# Redesigning a nanobody surface against an immunity protein 63 domain

The target is the immunity protein 63 domain-containing protein from Desulfuromonadales.

Target sequence: MTAQSTVSPLLKGLDKSAFHIGSLDDEVRVDKLCTDLLKHLLQHLTKQNGLEPERAGELCHGADYFLREFIIGDRQANIFLVDADQVRQFAGHWYIIRTLEPNRAELGDILDGVATCYAFLNKQRLVSDQKAAEVAKACNDLDYYAARIESFWAIENGGFDRWRAECPLDEPGPA

Starting binder, a nanobody (VHH) numbered sequentially along its chain: DVQLQASGGGSVQAGGSLRLSCVASQNIKGFFGIGWYRQVPGSQRERVALILFGFPFYAGSVEGRFTISRDNAKNSIYLQMNNLKPEDSAVYYCRASLFTKYWGQGTQVTVSS

Folding the sequences together gives this model.
């Protein structure tokens, strides 16, 4: 262990199975746990990485939106089991149909936050190197997602089924 | 669309105190960031105090003298300003943040020697 090790004492011994959602009560509890986790990310970014507080807040907000609204709220899934497909379904489908004015800049900010969050979880040894890399790669595909936004606005008679089939959104599973 | 109404500015002598208030037109509980900025004519707007995910952050020049707080039940954001100095004179703006950043109209603070 070096003087530069920054594993948060509050995250040591974190029980990842506590983020499992099998009921509405679980969803409420996990939502709060996720909020607390993101507070640790904010402190990490500002205190250990020296990031300006406003930028750190923006990154945490992007991660929060993906995790609490999509993964927890819509998918009822464990945030530690997120993979590249779920990032793609969020950015290439769910975000676009659920946002009043979807746009590249906002989506890019959200995905920066998601990638930052999973890099942090990897640094805390809560997700594998492979998972963090897969999430980051999916987050970097912004040109594809921007093209999905443009094609959404260009949909004409009967085109929605074709549009959604290109990047399908899986049915949410029971938690 | 969120509207913010700032108030509580005024004139005080150095060493005095003021309390700024900012009332939002809707519930601010879900906003990840709230804060106060200030601007002197001819300068860029600068950060004074923020609450981000429940954590307060202060500009070095005001740390220890200013306190930011929120009252979600009243949809309100506050800035308690103590031991005011002439260099604190500015128009103060409140801000609330989601993906869109919402600004209040400013309130003037003037601190005389």
């Amino acid at each position: 262990m070096t003087a530069q090790s920054t594993v948060s004492p509050l995250l040591k011994g974190l029980d990842k199975s506590a983020f499992h959602i099998g009921s509405l009560d679980d969803e409420v509890r996990v939502d709060k746990l996720c909020t607390d986790l993101l507070k640790h990310l904010l402190q990490h970014l500002t205190k250990q990485n020296g990031l300006e507080p406003e930028r750190a807040g923006e990154l945490c907000h992007g991660a929060d939106y993906f995790l609490r609204e999509f993964i927890i709220g819509d998918r009822q899934a464990n945030i530690f089991l997120v993979d590249a497909d779920q990032v793609r379904q969020f950015a290439g489908h769910w975000y676009i149909i659920r946002t009043l004015e979807p746009n590249r800049a906002e989506l890019g900010d959200i995905l920066d936050g998601v990638a930052t969050c999973y890099a942090f979880l990897n640094k805390q040894r809560l997700v594998s190197d492979q998972k963090a890399a897969e999430v980051a790669k999916a987050c970097n595909d912004l040109d594809y997602y921007a093209a999905r936004i443009e094609s959404f606005w260009a949909i004409e008679n009967g085109g929605f089924d074709r549009w959604r089939a290109e990047c399908p959104l899986d049915e949410p599973g029971p938690a | 669309d969120v509207q913010l109404q700032a108030s509580g500015g005024g004139s005080v002598q150095a060493g005095g105190s003021l309390r700024l208030s900012c009332v939002a037109s809707q519930n601010i509980k879900g906003f990840f960031g709230i804060g106060w900025y200030r601007q002197v004519p001819g300068s860029q707007r600068e950060r004074v105090a923020l609450i981000l995910f429940g954590f307060p952050f202060y500009a070095g020049s005001v740390e220890g003298r200013f306190t930011i707080s929120r009252d979600n039940a009243k949809n309100s954001i506050y800035l308690q300003m103590n031991n005011l100095k002439p260099e604190d004179s500015a128009v103060y703006y409140c801000r609330a943040s989601l993906f869109t950043k919402y600004w209040g109209q400013g309130t003037q603070v003037t601190v005389s020697s």

Every structure and every binding outcome described here comes from computation, not from an experiment.

## Step 1: F32S and K101Y

This step makes two swaps in the starting nanobody, F32S in CDR1 and K101Y in CDR3. Together they are predicted to leave the complex with the target about as stable as before, so the baseline keeps F32 and K101. In the baseline, F32 rests against the target's G57, E58 and H61, while K101 forms a salt bridge with the target's E58. In the variant, S32 hydrogen-bonds to H61, and Y101 both hydrogen-bonds to E58 and packs against it. Nearby, binder residues L52 and F53 pick up a few extra contacts, while F99 loses its contact with E106. The likely reading is an even trade: the aromatic ring and the charge pair go, and polar contacts to the same target residues replace them.

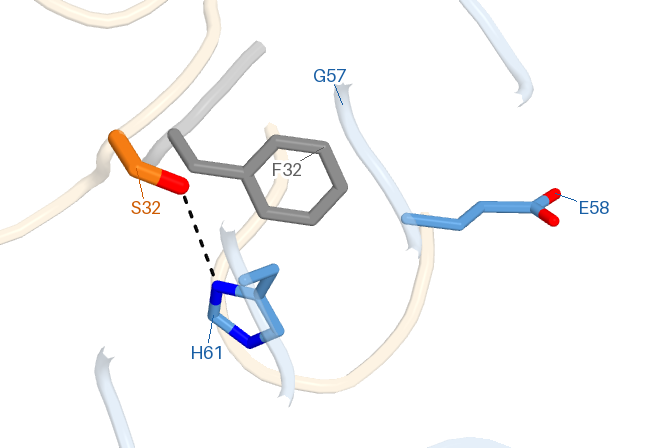
Close-up of F32S near target residues G57, E58 and H61, with the old side chain in gray, the new one in orange and the target in blue. Dashes in these pictures mark polar contacts in a single prediction; the text counts only contacts that most of the models share.

## Step 2: F32I and F99L

Two phenylalanines become aliphatic here, F32I in CDR1 and F99L in CDR3. The interface with the target is predicted to be less stable, and the baseline stays as it was. F32 covers G57, E58 and H61 on the target, and F99 sits against H61, Y65, E106 and I110. The variant's own contacts can't be read, because its modelled placement isn't reliable. Both swaps give up an aromatic ring beside H61, which may be part of the cost, though the pair doesn't show which position matters more.

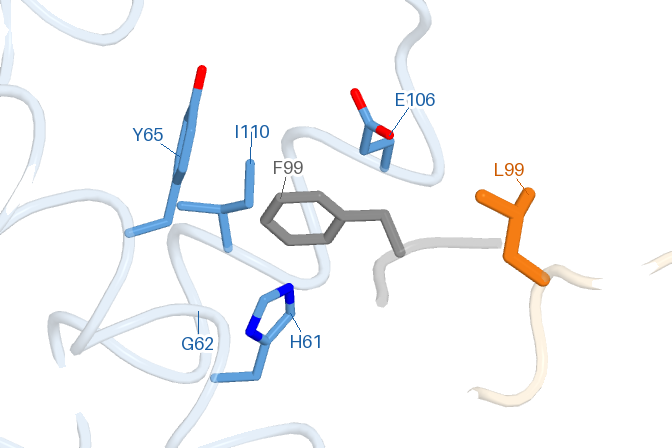
Close-up of F99L, laid onto the earlier design's pose, near target residues H61, Y65, E106 and I110.

## Step 3: L52P, F53L and F57L

Three swaps fall in CDR2: L52P, F53L and F57L. Under them, predicted binding to the target is worse, and none is kept. In the baseline, L52 touches the target's P53, F53 packs against L42, C60 and H61, and F57 lies on L42, T46 and P53. The model doesn't place the variant well enough to say what replaces these contacts. All three new side chains are still nonpolar, so a loss of size and aromatic surface is a more plausible cause than a loss of greasiness. The three effects can't be separated.

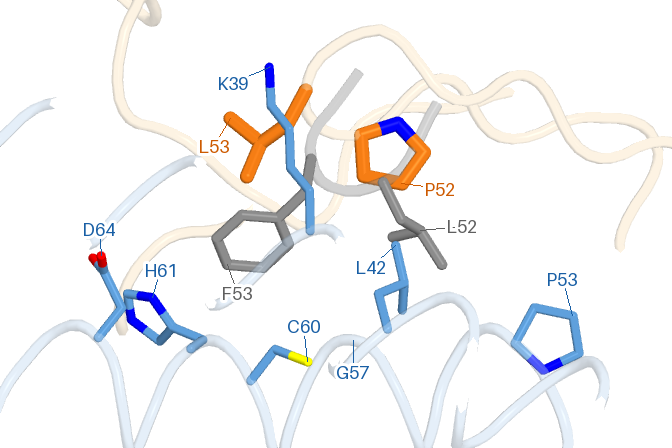
Close-up of F53L and L52P, laid onto the earlier design's pose, near target residues L42, P53, C60 and H61.

## Step 4: F57T

A single swap, F57T, changes the far end of CDR2. The variant probably binds the target worse, by prediction, and F57 stays in the baseline. F57 fills the space over the target's L42, T46 and P53. The new contacts are uncertain, but with only one swap the outcome belongs to this position. Threonine is smaller and more polar than phenylalanine, so it likely covers much less of the nonpolar surface that L42 and P53 offer.

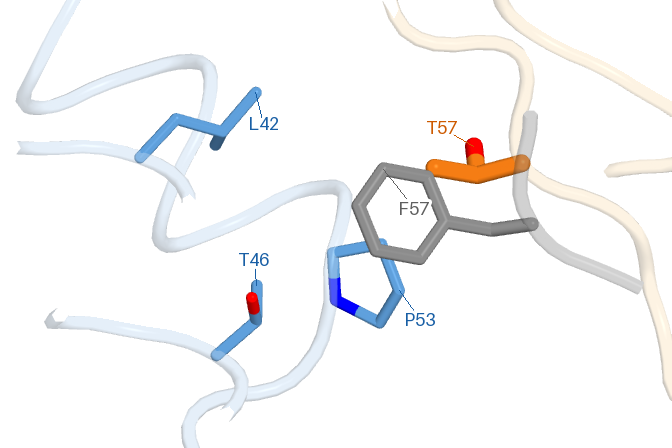
Close-up of F57T near target residues L42, T46 and P53.

## Step 5: F55Y and F99Y

Two phenylalanines become tyrosine, F55Y in CDR2 and F99Y in CDR3. The pair is predicted to destabilize the complex with the target, and the baseline is unchanged. F55 packs on the target's K39, L42 and Q43, and F99 on H61, Y65, E106 and I110. The variant's contacts can't be read with confidence. Each swap keeps the ring and adds a hydroxyl, so one or both of these sites may tolerate that extra polar group poorly. The step doesn't say which.

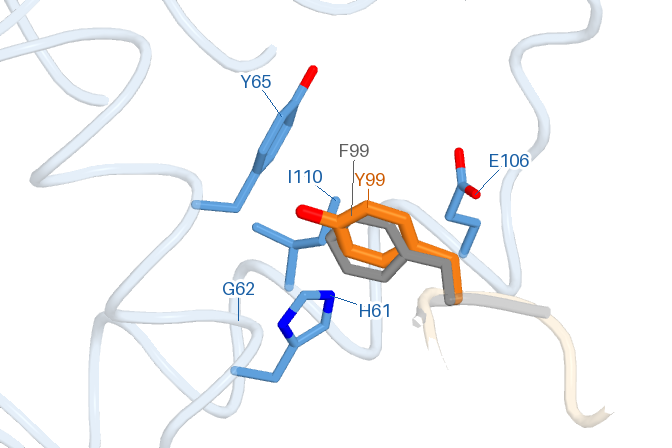
Close-up of F99Y near target residues H61, Y65, E106 and I110.

## Step 6: F32Y, F53Y and F99W

Three aromatic residues are exchanged for other aromatics: F32Y in CDR1, F53Y in CDR2 and F99W in CDR3. The interface with the target is predicted to be far more stable, and all three swaps carry forward into the new baseline. Y32 keeps the contacts of F32 with G57, E58 and H61. Y53 still packs on the target's L42 and C60, and adds hydrogen bonds to D64 and to the backbone of C60. W99 holds the same four target residues as F99, with a larger ring system. The salt bridge between the binder's R95 and the target's E54 disappears, evidently at a bearable price. The new hydrogen bonds of Y53 are the clearest gain on view, but the three swaps came together and share the credit.

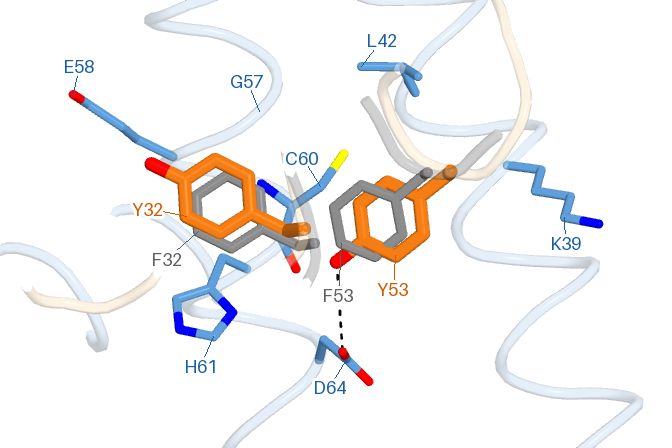
Close-up of F53Y and F32Y near target residues L42, G57, H61 and D64.

## Step 7: F55I

One swap, F55I, sits in the middle of CDR2. Predicted binding to the target is better, and I55 joins the baseline. The contacts alone don't account for this. F55 packs on the target's K39, L42 and Q43, while I55 keeps only L42. Elsewhere, Y53 gains packing on D64 but loses L42, and W99 loses E106. One possible reason is that a compact nonpolar side chain suits L42 without pressing a ring against the polar K39 and Q43.

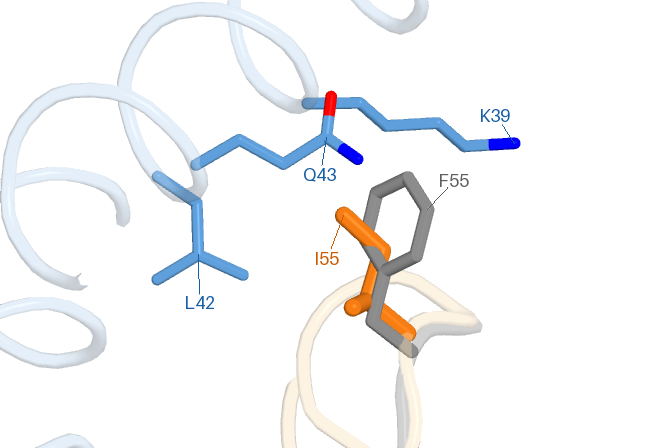
Close-up of F55I near target residues K39, L42 and Q43.

## Step 8: P56L

The next swap, P56L, is also in CDR2, right beside I55. The variant probably binds the target about equally well, by prediction, and P56 stays. Neither the proline nor the leucine has a lasting contact with the target. The only change seen is at a distance, where W99 touches E106 again. A side chain that doesn't meet the target has little direct means of improving the interface, which fits the flat result.

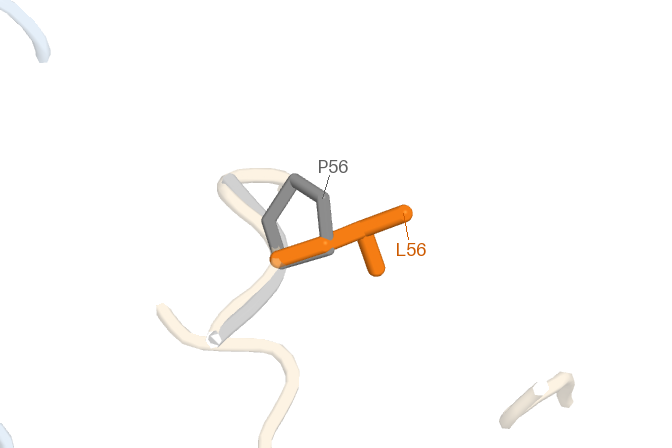
Close-up of P56L, with no target residue close enough to be drawn.

## Step 9: Y32T and L52Y

This step pairs Y32T in CDR1 with L52Y in CDR2. The two together are predicted to destabilize the complex with the target, and the baseline keeps Y32 and L52. T32 gives up the packing of Y32 on G57 and H61 for a hydrogen bond to H61. Y52 keeps the contacts of L52 with L42 and P53 and adds E54, G57 and H61, so it touches more of the target than before. Around it, however, Y53 loses its packing on D64 and shifts toward T35 and L38, and the binder's R47 leaves P53. The larger side chain at 52 may be crowding neighbors that were already well placed.

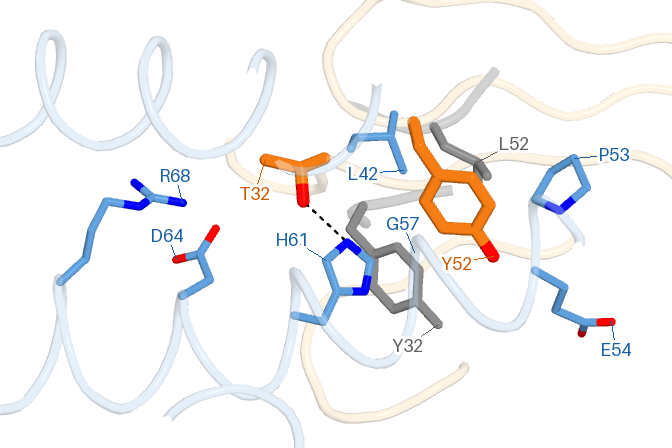
Close-up of L52Y and Y32T near target residues L42, P53, G57 and H61.

## Step 10: Y32P, L50V and Y53V

Three swaps come together, Y32P in CDR1 with L50V and Y53V in CDR2. The interface with the target is predicted to be far less stable, and nothing is carried forward. Y32 packs on the target's G57 and H61, L50 on E54, and Y53 on C60 and D64, with a hydrogen bond to D64. No trustworthy placement exists for the new side chains. Valine at 53 has neither a ring nor a group that can hydrogen-bond to D64, which likely contributes, but the other two swaps may add to the loss.

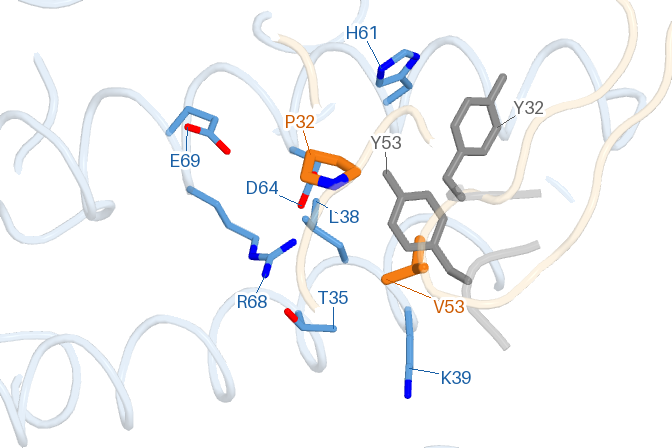
Close-up of Y53V and Y32P near target residues L38, H61, D64 and R68.

## Step 11: L50F, Y53K and I55Y

All three swaps lie in CDR2: L50F, Y53K and I55Y. Under them, predicted binding to the target is much worse, and the baseline stands. The positions lose, in turn, a leucine against E54, a tyrosine packed on C60 and D64 and hydrogen-bonded to D64, and an isoleucine on L42. The replacement contacts are unresolved. Lysine at 53 could in principle attract the acidic D64, but it lacks the aromatic ring of tyrosine, and charge alone may not make up for that. The share of each swap is unknown.

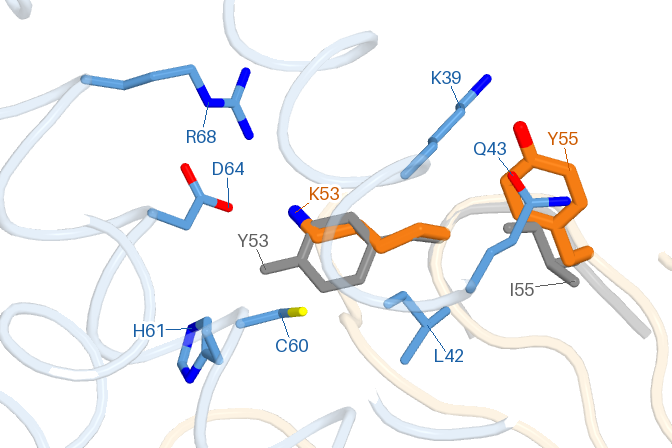
Close-up of Y53K and I55Y, laid onto the earlier design's pose, near target residues K39, L42, C60 and D64.

## Step 12: I55R and R95G

Here I55R in CDR2 is combined with R95G in CDR3. The variant probably binds the target far worse, by prediction, and both original residues remain. I55 packs on the target's L42, whereas R95 has only a marginal contact with E54. The variant's contacts aren't dependable. Arginine puts a positive charge at a nonpolar contact with the target's basic K39 close by, so poor burial and repulsion are both plausible. Losing the R95 side chain could also contribute.

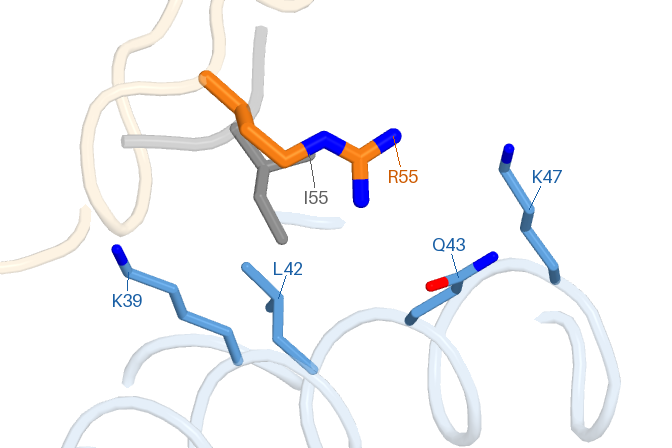
Close-up of I55R near target residues K39, L42, Q43 and K47.

## Step 13: Y32L, L50F and Y53N

This step combines Y32L in CDR1 with L50F and Y53N in CDR2. Together they are predicted to destabilize the complex with the target strongly, and the baseline is kept. Y32 covers G57 and H61, L50 meets E54, and Y53 packs on C60 and D64 while hydrogen-bonding to D64. What the new residues touch is unclear. Asparagine is polar enough to hydrogen-bond but is much smaller than tyrosine and has no ring, so it probably can't do both jobs of Y53. The other two swaps blur the cause.

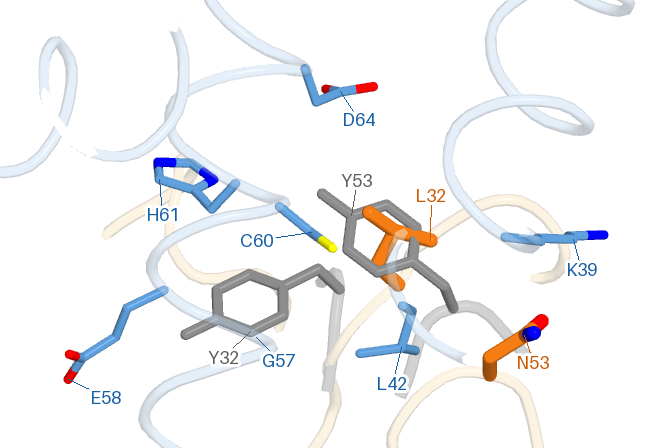
Close-up of Y53N and Y32L near target residues G57, C60, H61 and D64.

## Step 14: I34L

A single swap, I34L, falls in CDR1. The interface with the target is predicted to be as stable as before, and I34 stays. Neither side chain makes a steady contact with the target. The two are also close in size and equally nonpolar, so little change is expected.

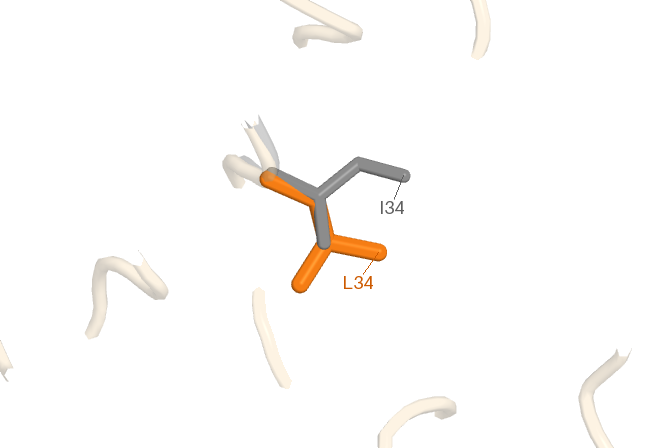
Close-up of I34L, with no target residue close enough to be drawn.

## Step 15: L50Q

One swap, L50Q, changes a CDR2 residue facing the target's E54. Predicted binding to the target is worse, and L50 is retained. Q50 replaces packing on E54 with a hydrogen bond to it, and R95 regains its salt bridge with the same glutamate. In exchange, Y37 loses its hydrogen bond to E54, and R47 loses both its salt bridge with E54 and its packing on P53. E54 seems to change partners rather than gain them, and the new set is apparently the poorer one.

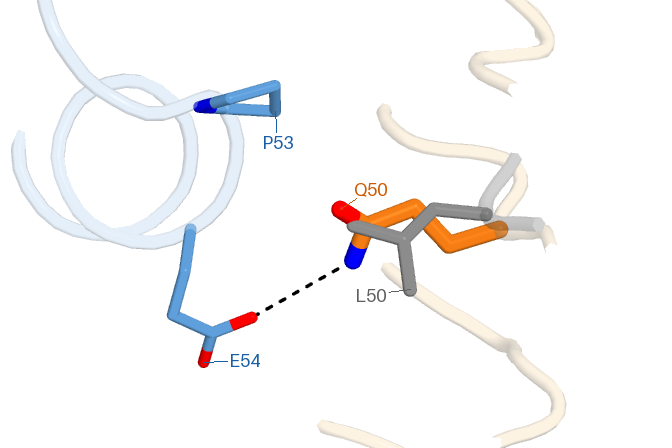
Close-up of L50Q near target residues P53 and E54.

## Step 16: G33L and L52I

This step joins G33L in CDR1 to L52I in CDR2. The variant probably binds the target better, by prediction, and both swaps enter the baseline. G33 has no steady contact with the target, while L33 packs on E54. I52 keeps the contacts of L52 with L42 and P53. Y32 also gains E58 and Y53 gains H61, although K101 loses its salt bridge with E58. The added nonpolar surface of L33 is a likely contributor, but L52I is never tested apart from it.

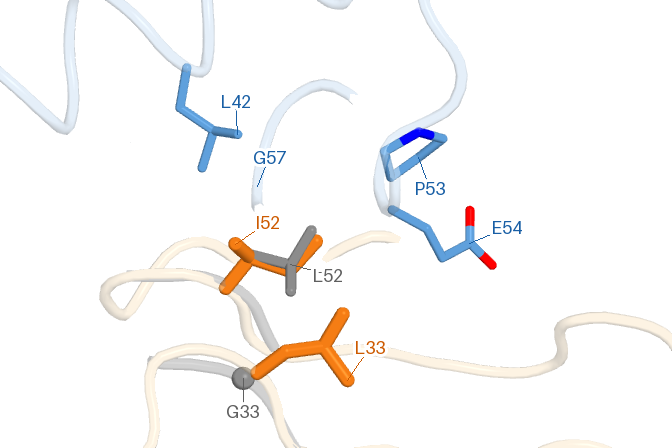
Close-up of L52I and G33L near target residues L42, P53, E54 and G57.

## The final design

The best design of the run is the baseline after step 16. It carries F32Y, G33L, L52I, F53Y, F55I and F99W, and is predicted to bind far better than the starting nanobody.

Final binder sequence: DVQLQASGGGSVQAGGSLRLSCVASQNIKGFYLIGWYRQVPGSQRERVALIIYGIPFYAGSVEGRFTISRDNAKNSIYLQMNNLKPEDSAVYYCRASLWTKYWGQGTQVTVSS

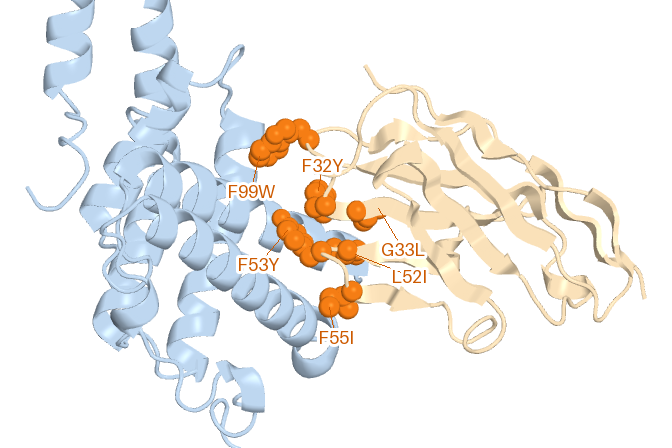
The whole final complex, with the target in pale blue, the binder in pale orange and the side chains that differ from the start as orange spheres.

## What this target wants from a binder

The predictions favor a mostly nonpolar and aromatic surface with a few well-placed polar groups. The clearest single-swap lesson is at position 57, where a large aromatic covers the target's L42, T46 and P53 and threonine falls short. At 55, a compact nonpolar residue facing L42 is favored over phenylalanine; the tyrosine and arginine variants do worse, though always alongside other swaps.

Position 53 appears to want tyrosine, which combines a ring with a hydrogen bond to D64. Leucine, valine, lysine and asparagine all appear in weaker variants, never alone. Position 99 seems to want a large aromatic against H61, Y65 and I110. Tryptophan is in the winning set, and leucine and tyrosine are in losing ones. Tyrosine at 32 works well in combination, but serine there costs little when paired with K101Y, so the need for a ring is less certain.

Around E54, the predictions favor leucine at 50 over glutamine, leaving Y37 and R47 to supply the polar contacts. Leucine at 33 looks helpful, and position 52 seems to suit a mid-sized aliphatic better than proline or tyrosine, again from combined swaps. What to avoid is trading nonpolar bulk for small or charged side chains over L42, and judging a swap by its number of contacts alone. Positions 34 and 56, which don't touch the target, offer little in the swaps tried.